Interviewer: The target is a tetratricopeptide repeat protein from Orientia tsutsugamushi: MFKYRPDFLDAYNNKGTALYILEQYQDAIENFDFDIKYQPDFSDAYNNKGIALNKLRQHQEAVESCNLAIKYDSDNVYAYQLANELAKKIKKSNLRIITD

The starting binder is a nanobody, numbered sequentially along its chain: QVQLQESGGGLVMTGGSLRLSCAVSGRTSDFYDMAWFRQAPGKEREFVSGMYTIFGSTYSADSVKDRFTISRDKTKNTVYLQMNSLKPEDTAVYYCAAMDAFSGSGPFRPENMAYWGQGTQVTVSS

Where do they meet?

Designer: On target helices bearing T17, Y20, I21, D44, N48, I51, V77, Y78, Q81, L82 and E85, beside a loop carrying D73, D75 and N76. All structures and outcomes here are computed predictions, not assay measurements. Replacements are always in the binder, and each design is compared with the template, the best so far.

Interviewer: In CDR3, the backbone of G104 hydrogen-bonds to target D44. What does G104F do?

Designer: It underperforms badly in silico, with no reliable binding position. An aromatic ring may be too bulky beside that acidic residue.

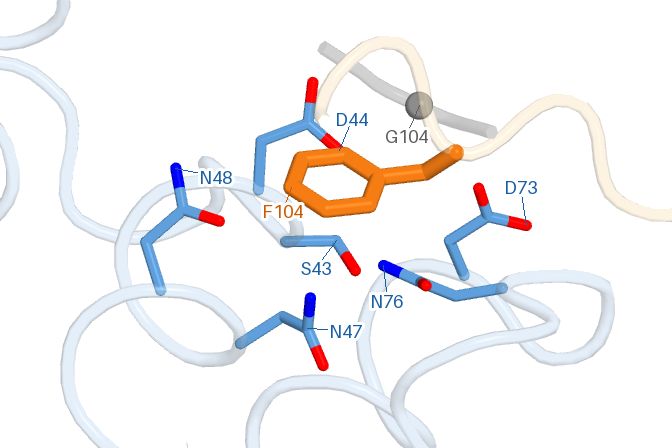
G104F overlaid on the template's pose near target D44 and N48, with the old side chain gray, the new orange and target residues blue. Here and below, any dashes link polar atoms that lie close in one sampled model; the discussion ignores those that don't recur across predictions.

Interviewer: Take F55Y, F102I, S103T and G106E together. F55 in CDR2 lies against target Y78, Q81, L82 and E85, and F102 in CDR3 against T17, Y20, I21 and N48. S103 and G106 only graze the target.

Designer: This design is predicted to bind far worse and has no convincing placement. Losing the F102 ring could be costly, but no replacement is isolated.

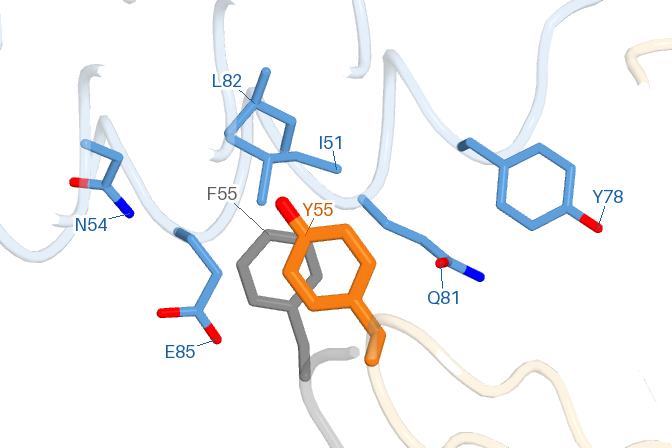
F55Y near target Y78, Q81, L82 and E85.

Interviewer: And F31I? In CDR1, F31 covers target T17, A18 and I21.

Designer: Predicted binding is much worse, and the docking becomes uncertain. Isoleucine is hydrophobic too, so the ring's breadth probably matters.

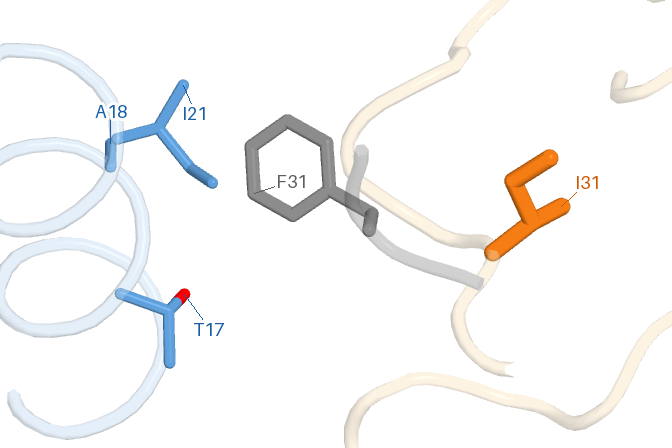
F31I overlaid on the template's pose near target T17, A18 and I21.

Interviewer: What about D33S, I54Y, F55S and Y59F? D33 and the I54 backbone hydrogen-bond to target Y78, I54 also meets I51, F55 rests around L82, and Y59 brushes Q81.

Designer: The combination heavily underperforms in silico, without a dependable pose. Several neighbors of Y78 change at once, so the cause is unclear.

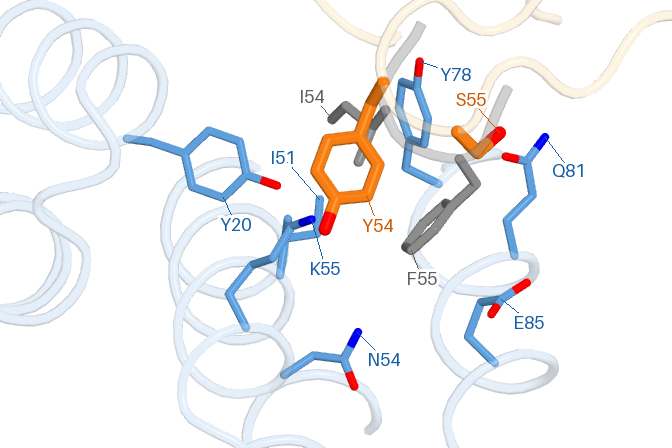
I54Y and F55S overlaid on the template's pose near target I51, Y78 and Q81.

Interviewer: Suppose F55S comes alone, removing the ring from target Y78, Q81, L82 and E85?

Designer: That is also predicted to bind far worse, with no settled position. Serine presumably cannot cover this stretch of helix, which could by itself account for the previous result.

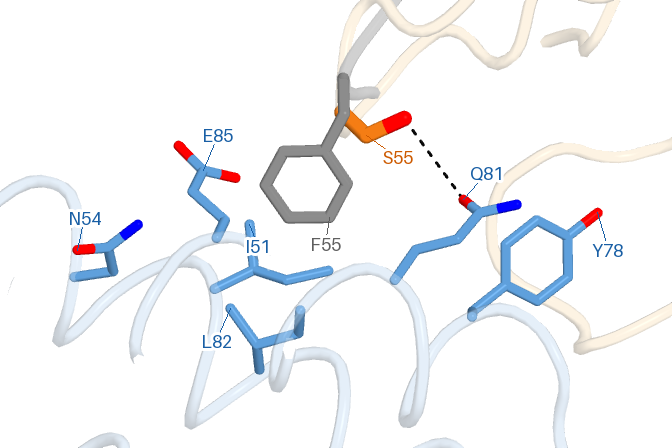
F55S near target Y78, Q81, L82 and E85.

Interviewer: In CDR3, A101 touches target Y78 and P107 touches V77. How do A101L and P107K fare?

Designer: The pair outperforms in silico and becomes the template. L101 reaches target I21, while K107 forms a salt bridge with D73 and lies against D75. The backbones of binder S103 and S105 gain hydrogen bonds to Y78 and D44, although T53 loses its bond to Y78. Hydrophobic contact and complementary charge may both help.

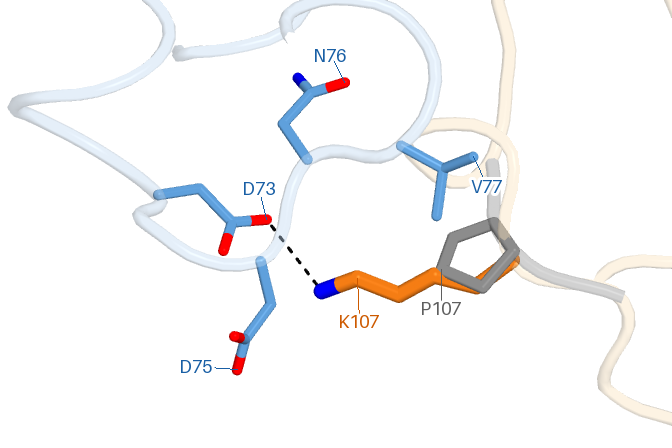
P107K near target D73 and D75, with the old binder overlaid on the new pose.

Interviewer: Consider D33F, Y59W, D100G and S105T. D33 bonds to target Y78, D100 skims it, and Y59 now has no lasting contact. S105 hydrogen-bonds to D44, D73 and V77.

Designer: This is predicted to bind much worse, and cannot be placed with confidence. Disturbing the hydrogen bonds at 33 or 105 is a plausible cause.

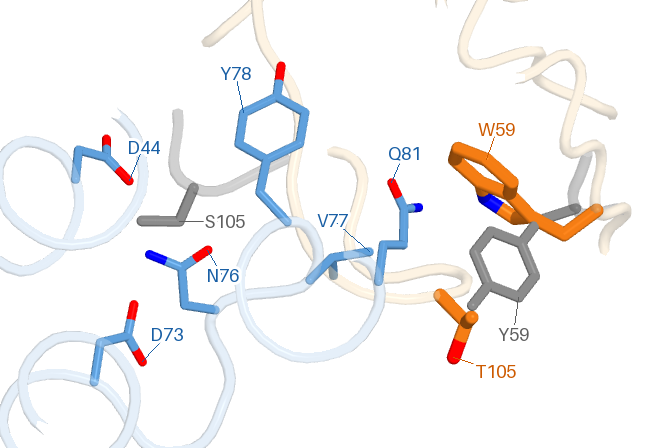
S105T and Y59W overlaid on the template's pose near target D44, D73 and Q81.

Interviewer: What of Y52E and Y59K in CDR2? Y52 sits against target V77, Y78 and Q81, while Y59 makes no regular contact.

Designer: They underperform in silico by a wide margin. E52 still meets Y78 and hydrogen-bonds to Q81, but leaves V77, which K59 merely grazes. Binder S103 and S105 lose their backbone bonds to Y78 and D44. A new polar bond seems a poor trade for the ring.

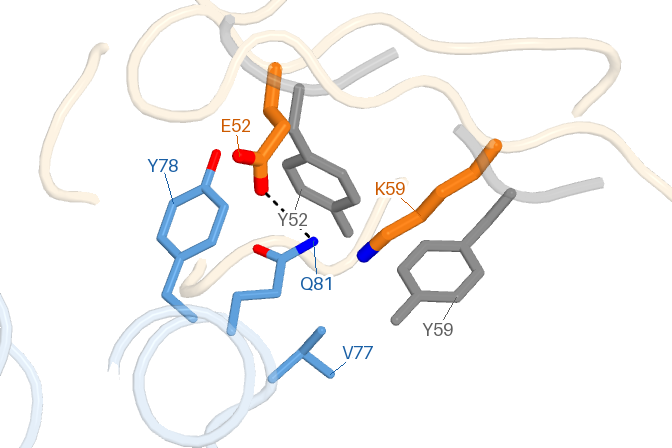
Y52E and Y59K near target V77, Y78 and Q81.

Interviewer: And Y52M, F55D, D100W and S103L? The two rings flank target Q81, D100 brushes Y78, and the S103 backbone bonds to Y78.

Designer: Predicted binding is far worse, with no trustworthy arrangement. Both rings go, and an acid near target E85 may be repelled, though these effects cannot be separated.

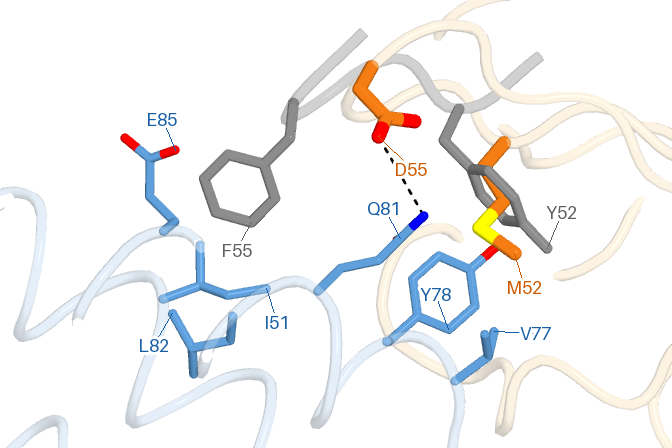
Y52M and F55D near target Y78, Q81 and E85.

Interviewer: In this template G104 only lightly touches target D44. What happens with G104N?

Designer: It is predicted to bind better and is carried forward. The N104 backbone hydrogen-bonds to D44, while binder S105 loses a bond to D44 and S57 loses one to Q81. A compact polar residue may steady the loop where phenylalanine would crowd it, but the contacts don't fully explain the gain.

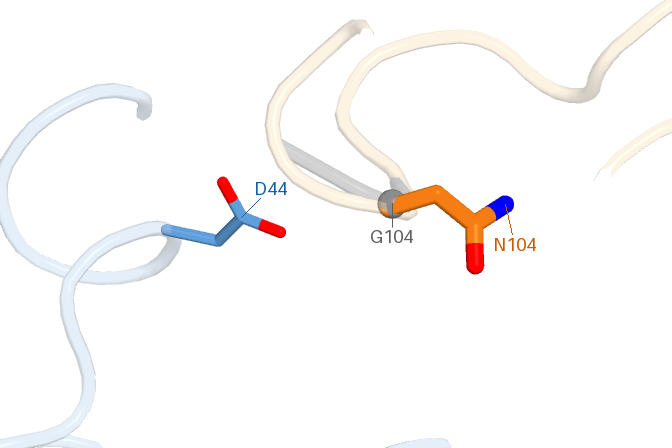
G104N beside target D44.

Interviewer: How about D33E and G106L? D33 hydrogen-bonds to target Y78, and G106 skims V77 and Y78.

Designer: The design strongly underperforms in silico. The binder adopts a different pose, with E33 lacking stable contact and L106 against target Y20. Either larger side chain might disrupt the fit around Y78.

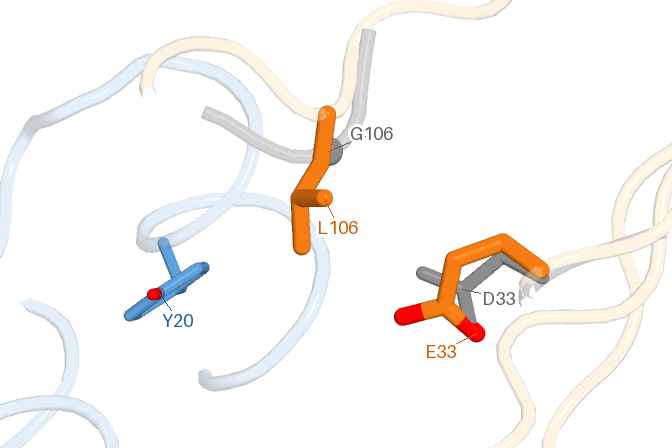
G106L and D33E with target Y20, the old binder overlaid on the new pose.

Interviewer: Take D100G, N104G, S105G and F108L. D100 grazes target Y78, N104 bonds to D44, S105 engages D44, D73, N76 and V77, and F108 has no consistent contact.

Designer: This is predicted to bind worse. G104 and G105 keep the backbone bonds to D44 and V77, but position 105 loses D73 and N76. So many glycines may leave CDR3 too flexible.

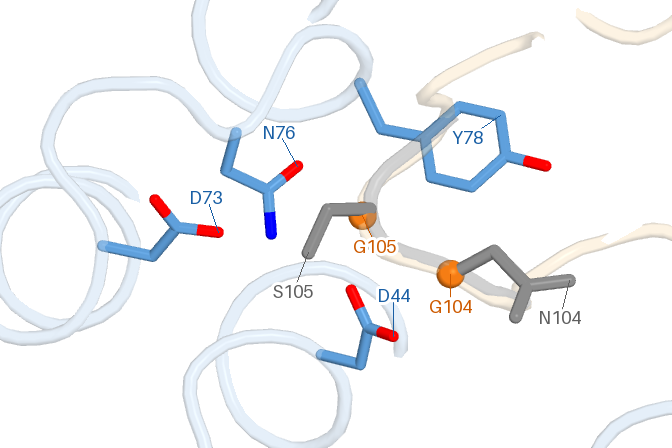
S105G and N104G near target D44, D73 and N76.

Interviewer: And S29L, D100N, S105G and F108L? S29 in CDR1 has no lasting target contact, and the others start as just described.

Designer: This one outperforms in silico and is the new template. G105 keeps its backbone bonds, N100 still grazes Y78, and L29 and L108 make no steady contact. Binder D33 gains contact with Y78, and L101 with T17. Both designs share S105G and F108L, so the difference lies in keeping N104, having asparagine at 100, or adding L29.

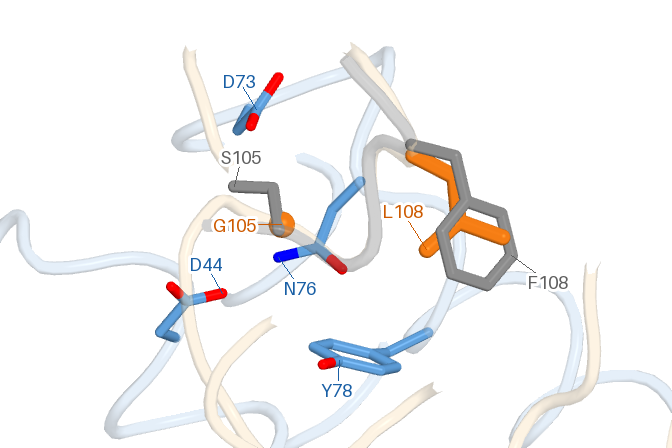
S105G and F108L, with target D44, D73, N76 and Y78.

Interviewer: What about S103N and G105I? The S103 backbone bonds to target Y78, and that of G105 to D44 and V77.

Designer: They are predicted to bind far worse. N103 loses Y78 and only brushes N13, N14 and D44. I105 presses against D44, D73 and N76 and retains the V77 bond, but not the D44 bond. The lost backbone bonds probably outweigh the added surface.

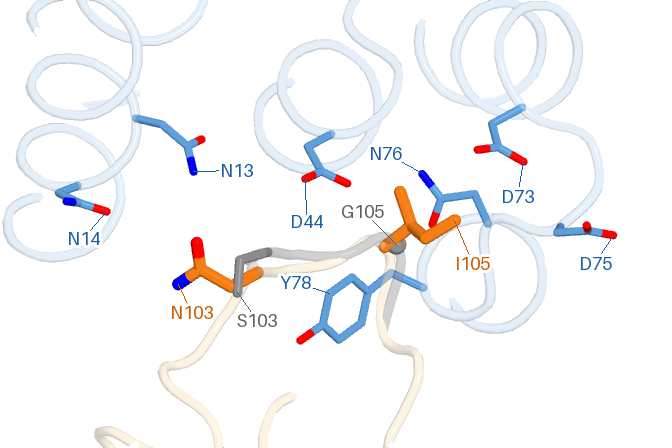
G105I and S103N near target N13, D44, D73 and Y78.

Interviewer: And Y52S alone, replacing the ring against target V77, Y78 and Q81?

Designer: It underperforms in silico. S52 hardly reaches Q81, and binder S103 loses its Y78 bond. New contacts elsewhere, including binder F55 with target I51, apparently don't make up for the ring.

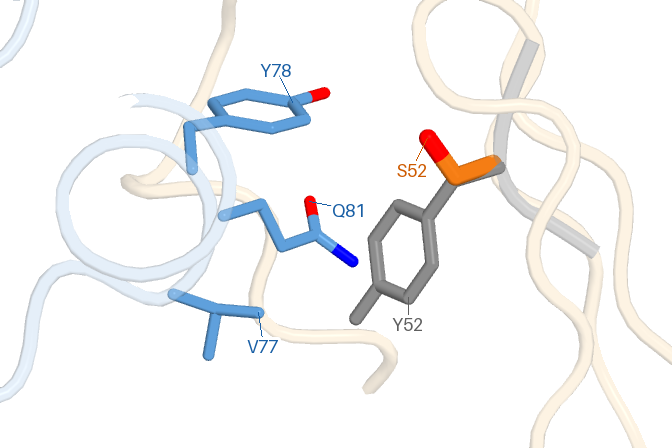
Y52S near target V77, Y78 and Q81.

Interviewer: What do F31I and G105L do together? F31 now rests on target A18 and I21, and G105 bonds to D44 and V77.

Designer: The pair is predicted to bind worse. L105 keeps both backbone bonds and touches D73 and N76. I31 retains only I21, while binder L101 loses T17 and I21, and D33 loses some contact with Y78. F31I is the likelier cause, given its earlier result alone.

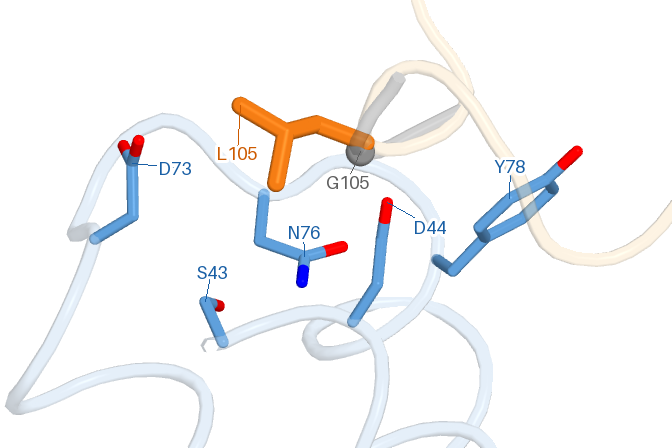
G105L near target D44, D73 and N76.

Interviewer: Which design is best overall?

Designer: The one carrying S29L, D100N, A101L, G104N, S105G, P107K and F108L. It is predicted to bind far better than the start, with a confidently modelled interface: QVQLQESGGGLVMTGGSLRLSCAVSGRTLDFYDMAWFRQAPGKEREFVSGMYTIFGSTYSADSVKDRFTISRDKTKNTVYLQMNSLKPEDTAVYYCAAMNLFSNGGKLRPENMAYWGQGTQVTVSS

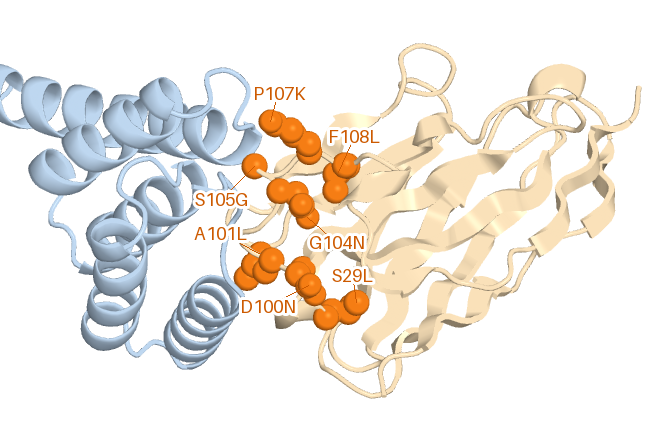
The final complex, with the target pale blue, the binder pale orange and side chains differing from the start as orange spheres.

Interviewer: So what does this target want from a binder?

Designer: The predictions favor aromatic rings on its helices: binder F31 on A18 and I21, Y52 on V77, Y78 and Q81, and F55 on Q81, L82 and E85. Each fares worse when singly replaced by something smaller. Binder F102, I54 and L101 add hydrophobic cover across T17, Y20, I21 and I51, and D33 hydrogen-bonds to Y78, though none is tested alone.

In CDR3, they favor compact residues at 103 to 105, here serine, asparagine and glycine, whose backbones bond to target Y78, D44 and V77, plus lysine at 107 facing the acidic D73 and D75. Avoid shrinking the rings or putting phenylalanine at 104. Be wary of larger side chains at 33, 103, 105 and 106, which appear only in combinations predicted to bind worse.